Engineer: The target is an acyl carrier protein from Acidobacteriota. Its site sets exposed hydrophobic helix residues beside acidic ones, so our nanobody has to cover an oily patch without stranding nearby charges.

Target sequence: MSNQELTERVRGIIAASQHLAPEKVTADSTFEELGIDSLDGINILFAVESEFNINIPDDAAQSIRSVRDVVDGIAKLLDQGQEGQAALRA

Starting nanobody: QVQLAESGGGLVQPGGSLRLSCSASGGSSGVAIMGWYRQAPGKQRELVASIIVRFLVGTNYADSVKGRFTISRDNVEKRVYLEMNNLKPEDTAVYYCNAQDQYNEYWGQGTQVTVSS

Predicted complex (target, then binder):
Amino acid sequence: MSNQELTERVRGIIAASQHLAPEKVTADSTFEELGIDSLDGINILFAVESEFNINIPDDAAQSIRSVRDVVDGIAKLLDQGQEGQAALRA
Amino acid sequence: QVQLAESGGGLVQPGGSLRLSCSASGGSSGVAIMGWYRQAPGKQRELVASIIVRFLVGTNYADSVKGRFTISRDNVEKRVYLEMNNLKPEDTAVYYCNAQDQYNEYWGQGTQVTVSS
């Protein structure tokens, strides 16, 4: 899956979750700029984990602030062949 | 399996204070929300306060405890605290620690808080 394809899927999840027009959610949008509170952020992370069948490590999850952070985190986990295995070994 | 260890309950006079503590262990990676519920005899279990432990901090409080109770977290461990101030007889209940990951909800055994004049 290309980084651009991954970015589009993540943008879609966030826009649907937050009832935002898709064009309002860009790759560089921060959660603060989009008005996403901490509970909404957790629900977005759950949706992302379910969509991509991954487990985001807790320290990585606590560092997420933007669409790009989510995309980069997913890309790293998928590149490592992550199907939840890195989280289990950590 | 996630295990919750609670402490800090007890008997206190009206206007007094207590601090509850709860820690999550045993596979607590992925636990995202922790908090406290309470149940008085003959009543439904109700949310007291919750806090996000896996992302940016965010808190939620029942209206009946706003301004009197404060929930907080330890960023290093999956541990939360409930500072209860200006306690009233209606706060008397068993207080249960609660933790949630994406798929499951976990409960502590409960700790009795009794506010009696």

Analyst: Every structure and binding outcome here is computed, and none is measured. Numbering runs sequentially along each chain, with no antibody scheme, and mutations always refer to the binder.

CDR2 supplies most of the starting interface. Its I52 and F55 lie against the target's helical face around S38 and I42, while its R54 forms salt bridges with target E49 and D58. Binder A32 in CDR1 and Q102 in CDR3 meet target F46.

Engineer: Assume the first step introduces R54L, F55W and L56F in CDR2. Is binding predicted to drop?

Analyst: Yes, it's predicted to drop sharply, and no reliable pose emerges. Binder R54 is the only salt-bridge partner for target E49, so removing it with no substitute may be costly. The two aromatic mutations can't be judged separately here.

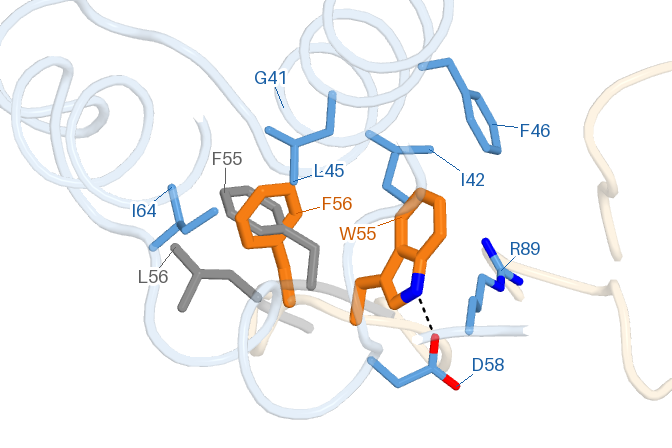
F55W and L56F near target I42, L45 and F46, with old side chains gray, new ones orange and target residues blue. Only one of the repeated predictions is pictured each time, with dashes for its possible hydrogen bonds; a bond that most other predictions lack is treated as absent in the text.

Engineer: If the running best acquires I52F, V53Y and L56Y, which way does binding move?

Analyst: Far downward, most likely, with no dependable placement. Binder I52 fits against target S38, L39 and I42, while the backbone at 53 and 56 hydrogen-bonds to target Q62 and S38. Three added rings may crowd that arrangement.

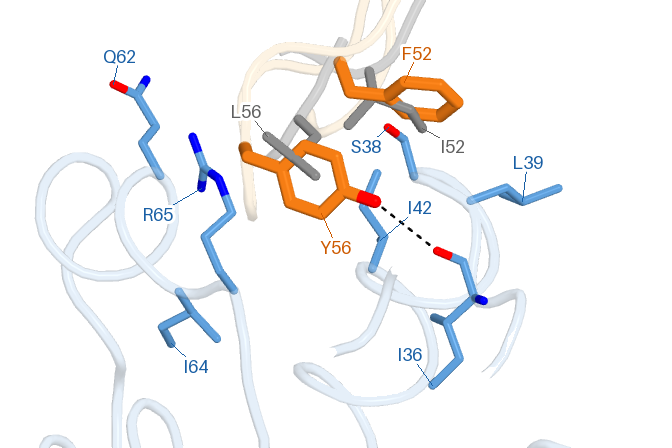
I52F and L56Y near target S38, L39 and I42.

Engineer: Does the A32K, I52L, R54W variant outperform the running best?

Analyst: No, it's predicted to underperform badly, and its pose is uncertain. Lysine puts a long, charged chain where alanine meets the nonpolar target I42 and F46. Tryptophan also forfeits the arginine's salt bridges, so either could be responsible.

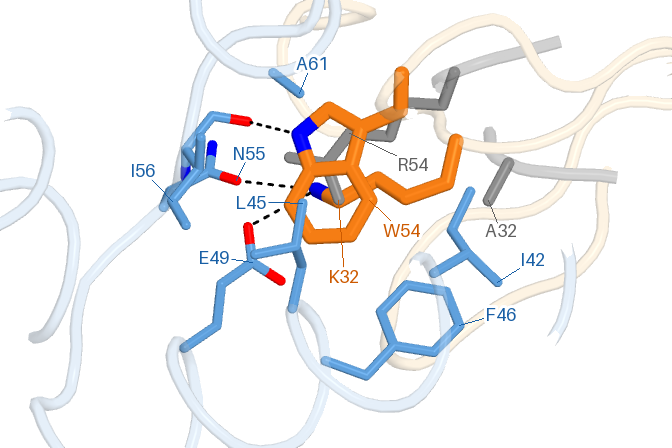
R54W and A32K near target I42, F46 and E49.

Engineer: Judge S29A and A32I in CDR1, with D101F in CDR3: does binding drop?

Analyst: Yes, steeply in the prediction, leaving no trustworthy pose. Binder S29 and D101 only graze the target, which makes A32 the natural suspect. Isoleucine suits an oily surface chemically, but may not fit the space beside target I42 and F46.

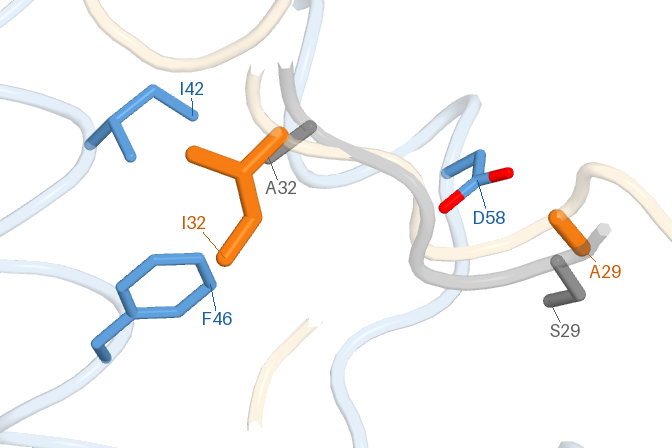
A32I and S29A overlaid on the earlier pose, near target I42, F46 and D58.

Engineer: Assume G30N, R54F and D101M go in. Is binding predicted to drop?

Analyst: Yes, it's predicted to fall a long way, with the placement unresolved. Again nothing replaces the charge of binder R54. Asparagine might also disturb the backbone hydrogen bond from binder G30 to target D58.

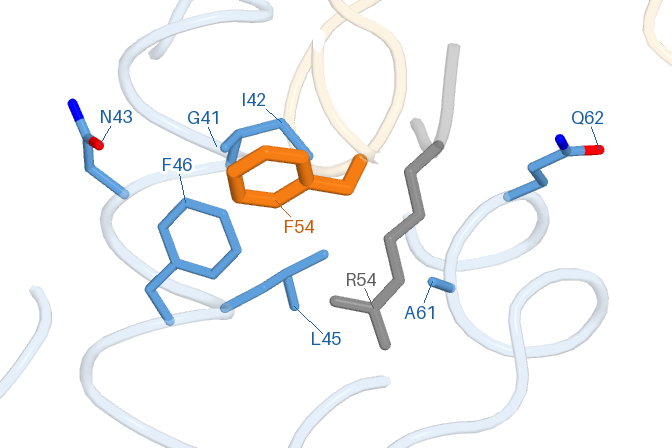
R54F overlaid on the earlier pose, near target I42, L45 and F46.

Engineer: Suppose the running best acquires G30K, F55W and L56F. Where does binding go?

Analyst: Upward, most likely, and this becomes the running best. The pose shifts. Binder K30 trades glycine's bond to target D58 for a salt bridge with target E49 and a hydrogen bond to target N55, which binder R54 now also reaches.

Binder W55 leaves phenylalanine's spot near target F31 and I64 to spread across target I42, L45, F46 and A61, and hydrogen-bonds to the target's I56 backbone. Tryptophan offers both a broad nonpolar face and a hydrogen-bond donor. Binder F56 covers target G41, I42 and L45, where leucine meets target S38 and R65. The price includes both salt bridges to target D58, from binder R54 and K78, and binder V53's bond to target Q62.

The same aromatic pair appears in the first step, so its value seems to depend on the residues at 30 and 54.

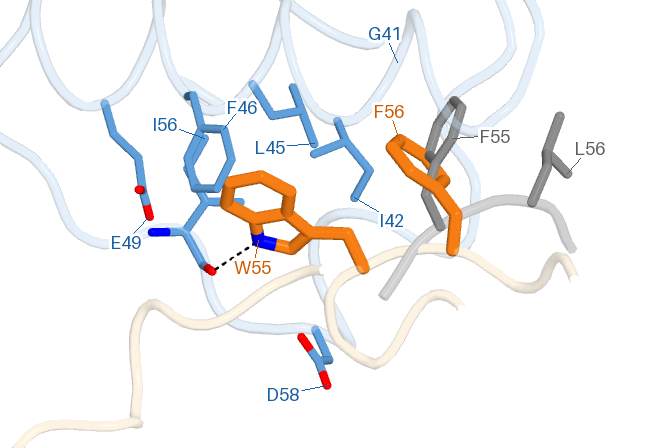
F55W and L56F near target I42, L45, F46 and I56.

Engineer: Does K30G, F56S, V57D outperform that new running best?

Analyst: No, it's expected to do far worse, and has no convincing pose. It removes the lysine's salt bridge and the ring over target L45. It also brings an acid to an acidic target, where binder V57's backbone bonds to target S38. Each could hurt.

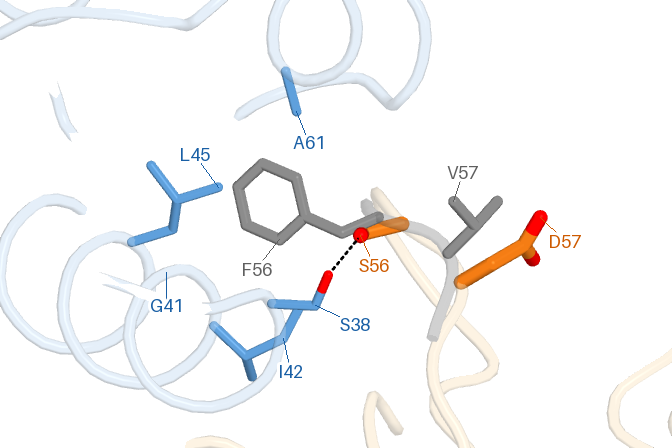
F56S and V57D near target S38, G41, I42 and L45.

Engineer: Judge I52L, R54G and D101E: does binding drop?

Analyst: Yes, the predicted drop is large, and the placement is unclear. The mutations at 52 and 101 are conservative. Glycine, though, removes the whole side chain that reaches target E49, N55 and I56, and may loosen the loop next to binder W55.

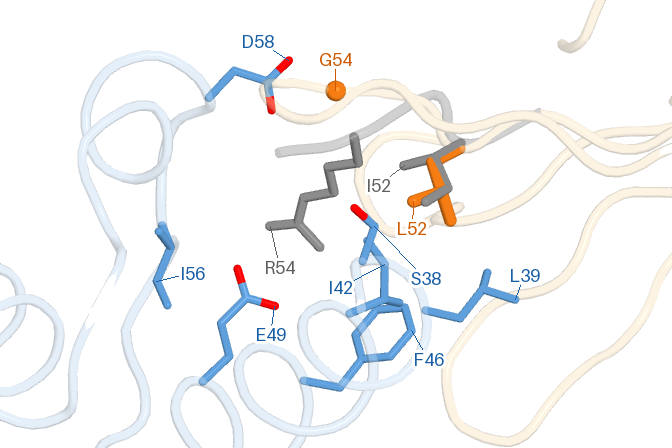
R54G and I52L overlaid on the earlier pose, near target I42, E49 and I56.

Engineer: Assume CDR3 takes D101S, Q102Y and Y103F. Is binding predicted to drop?

Analyst: Yes, heavily, with no firm pose predicted. Binder Q102 rests against target F46, while its two neighbours hardly reach the target. These sparse contacts don't explain so large a loss.

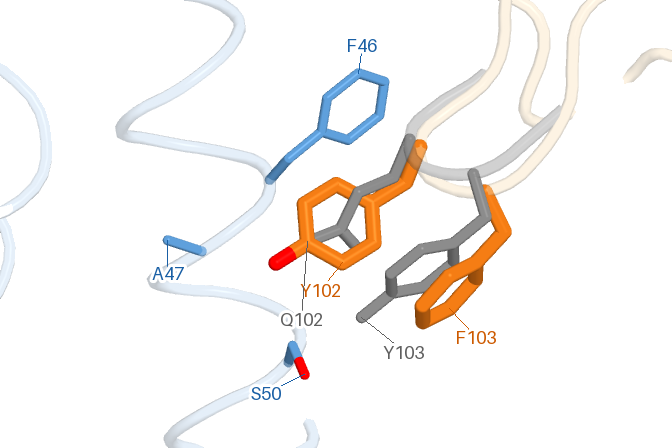
Q102Y and Y103F near target F46, A47 and S50.

Engineer: With S29R, I52L and R54L added to the running best, which direction does binding take?

Analyst: Upward, most likely, and all three carry forward into the new running best. Binder L54 gives up the arginine's polar bonds and lies against target F46 and D58. Binder K30 keeps target E49 paired and gains a hydrogen bond to the target's I56 backbone. I infer that the lysine frees position 54 for nonpolar packing, an option missing when R54L appears in the first step.

Binder L52 keeps target S38 and I42 but lets go of L39, and binder R29, like the serine, makes no lasting contact. Binder F56 adds target S38, while W55 loses a backbone bond to target D58. No mutation earns the credit alone.

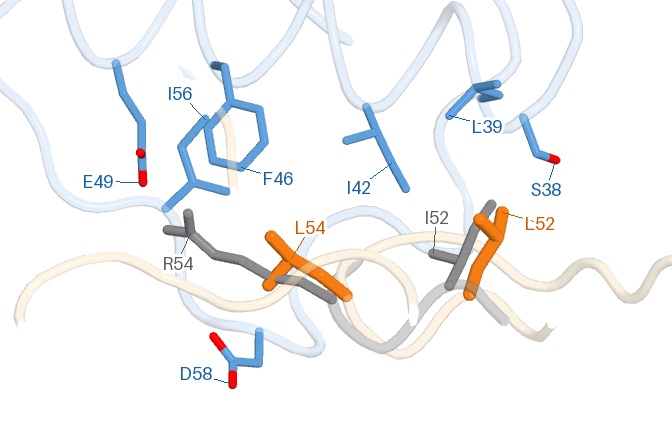
R54L and I52L near target I42, F46 and D58.

Engineer: Does A32G, L52R, L54F outperform the running best?

Analyst: No, it's predicted to fall far short, without a settled pose. Glycine removes the methyl facing target I42 and F46, arginine brings charge against I42, and phenylalanine may be too bulky for leucine's place beside F46.

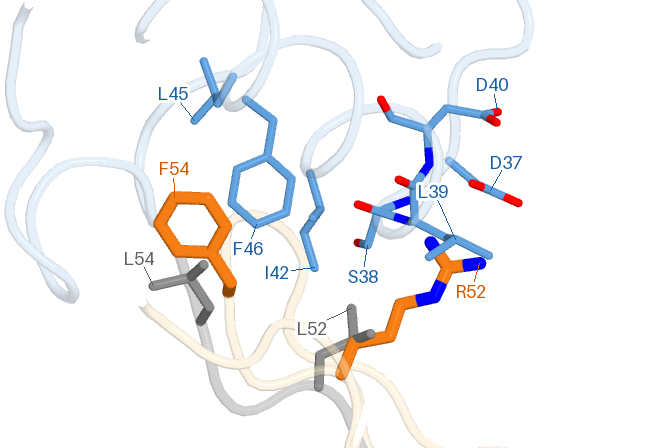
L54F and L52R overlaid on the earlier pose, near target L39, I42 and F46.

Engineer: Judge V31I, F56D and V57N: does binding drop?

Analyst: Yes, markedly in the model, and no pose is credible. Binder V31 has no stable contact to lose, but F56 covers target G41, I42, L45 and A61. Burying a carboxylate there would mean shedding water with little in return.

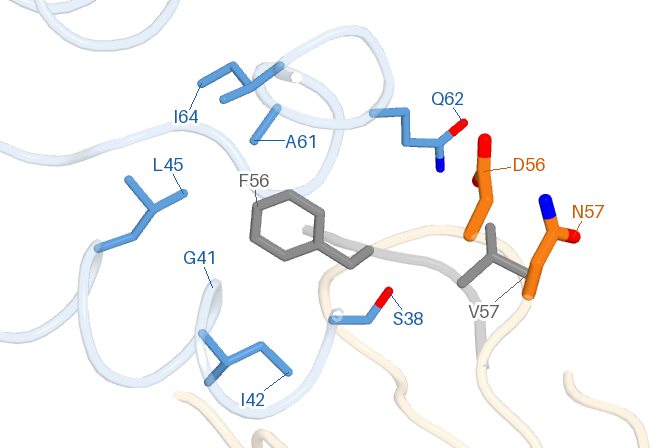
F56D and V57N overlaid on the earlier pose, near target S38, I42 and L45.

Engineer: Assume A32S, I33V and F56W are introduced. Is binding predicted to drop?

Analyst: Yes, it's predicted to drop greatly, with the placement in doubt. Serine adds polarity beside target I42 and F46, valine shortens the side chain touching target L39, and tryptophan may overfill phenylalanine's space. Modest mismatches could be adding up.

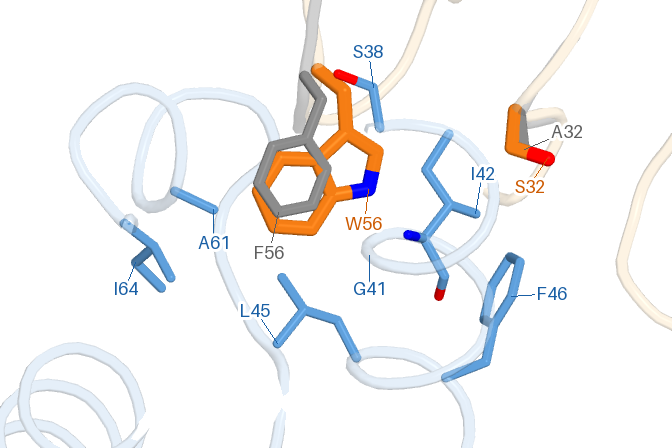
F56W and A32S overlaid on the earlier pose, near target I42, L45 and F46.

Engineer: If the running best acquires I33V, F56M and Q102V, where does binding move?

Analyst: Well downward, most likely, and no clear pose forms. Methionine is hydrophobic but may not match a flat ring over target G41 and L45. The two valines could also weaken contact with target L39 and F46.

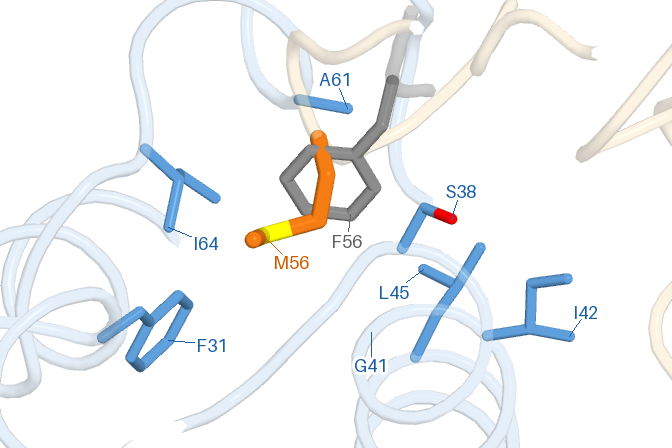
F56M near target G41, I42, L45 and A61.

Engineer: Does L54R, F56D, N104S outperform the running best?

Analyst: No, it's computed to be much weaker, with no reliable placement. Binder N104 has no persistent contact, and arginine at 54 is workable in earlier designs. That points toward the aspartate replacing the ring over target I42 and L45, though it isn't isolated.

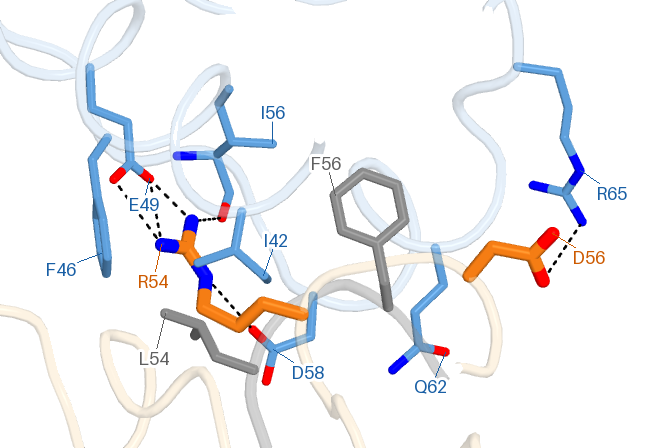
F56D and L54R near target I42, F46, E49 and D58.

Engineer: Judge K30Y, L52Q and W55I: does binding drop?

Analyst: Yes, a severe drop is predicted, and the pose is undetermined. Tyrosine cannot form the salt bridge to target E49, and glutamine puts polarity against target I42. Isoleucine lacks both tryptophan's reach and its donor for the target's backbone.

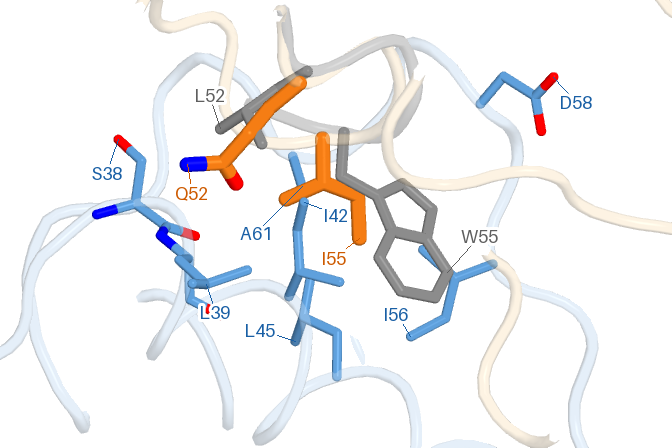
W55I and L52Q overlaid on the earlier pose, near target I42, L45 and I56.

Engineer: Assume A32S, L52I and F56L go in. Is binding predicted to drop?

Analyst: Yes, it's predicted to drop substantially, though this variant does have a pose to read. Binder S32 loses target F46 and only brushes I42. Binder L56 loses target A61, while binder I52 keeps leucine's partners. Thinner packing at 32 and 56 is the likelier cause.

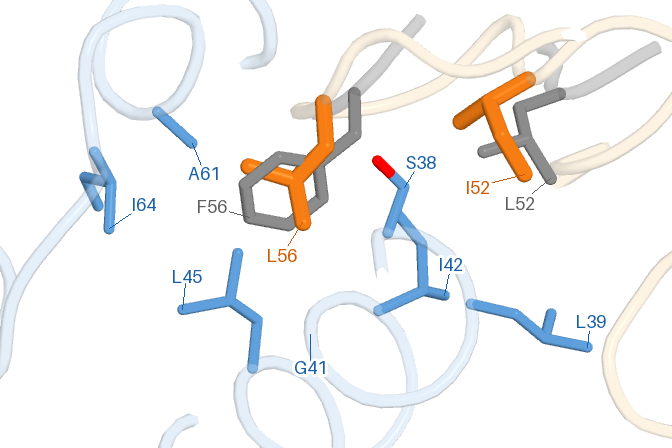
F56L and L52I near target S38, I42, L45 and A61.

Engineer: Suppose the running best acquires I33V, L54V and W55N. Which way does binding go?

Analyst: Sharply downward, most likely, with no dependable pose. All three side chains shrink. Asparagine can hydrogen-bond, but cannot span target I42, L45, F46 and A61 as tryptophan does, which is probably the greatest loss.

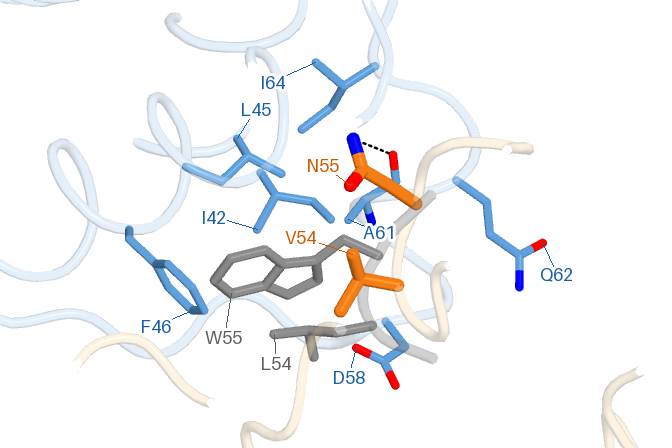
W55N and L54V near target L45, F46, D58 and A61.

Engineer: Does L52I, F56D, Q102E outperform the running best?

Analyst: No, it's predicted to trail badly, and the placement is again uncertain. Position 52 stays hydrophobic, but acids replace the residues against target L45 and F46. They plausibly suit neither the oily patch nor its acidic surroundings.

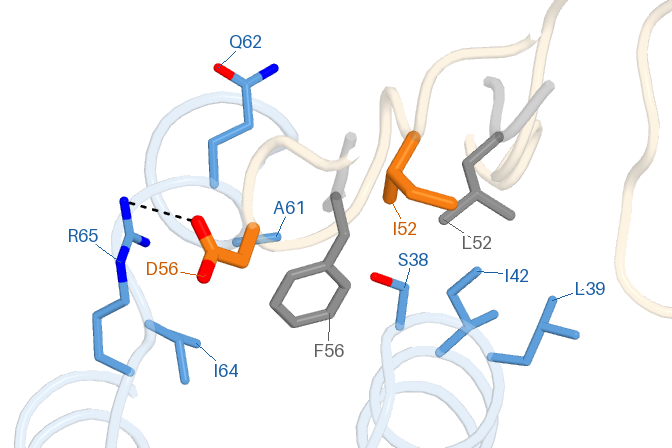
F56D and L52I near target S38, I42 and A61.

Engineer: Which design comes out best overall?

Analyst: The one carrying S29R, G30K, I52L, R54L, F55W and L56F. It's predicted to bind far better than the start, with moderate confidence in the modelled interface.

Final nanobody: QVQLAESGGGLVQPGGSLRLSCSASGGSRKVAIMGWYRQAPGKQRELVASILVLWFVGTNYADSVKGRFTISRDNVEKRVYLEMNNLKPEDTAVYYCNAQDQYNEYWGQGTQVTVSS

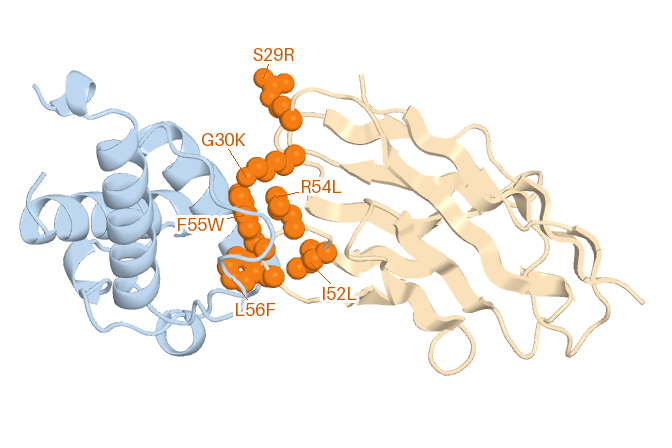
The whole final complex, with the target pale blue, the binder pale orange and side chains that differ from the start as orange spheres.

Engineer: So what does this target want from a binder?

Analyst: The predictions favor a hydrophobic CDR2 with positive charge at its edge. Binder W55 carries the broadest contact, covering target I42, L45 and F46 while hydrogen-bonding to the adjoining loop's backbone. Phenylalanine at 56 extends that cover, with leucines at 52 and 54 alongside. Binder K30 pairs with target E49, and framework K78 meets target D58 again in the final model. Around them, the predictions favor keeping the small, nonpolar A32, along with I33, V57 and Q102.

They argue against leaving target E49 without a positive partner, placing acidic or polar side chains over the oily patch, shrinking 55 or 56, and adding bulk at 32. Because every step combines mutations, these preferences are inferences about residues working together.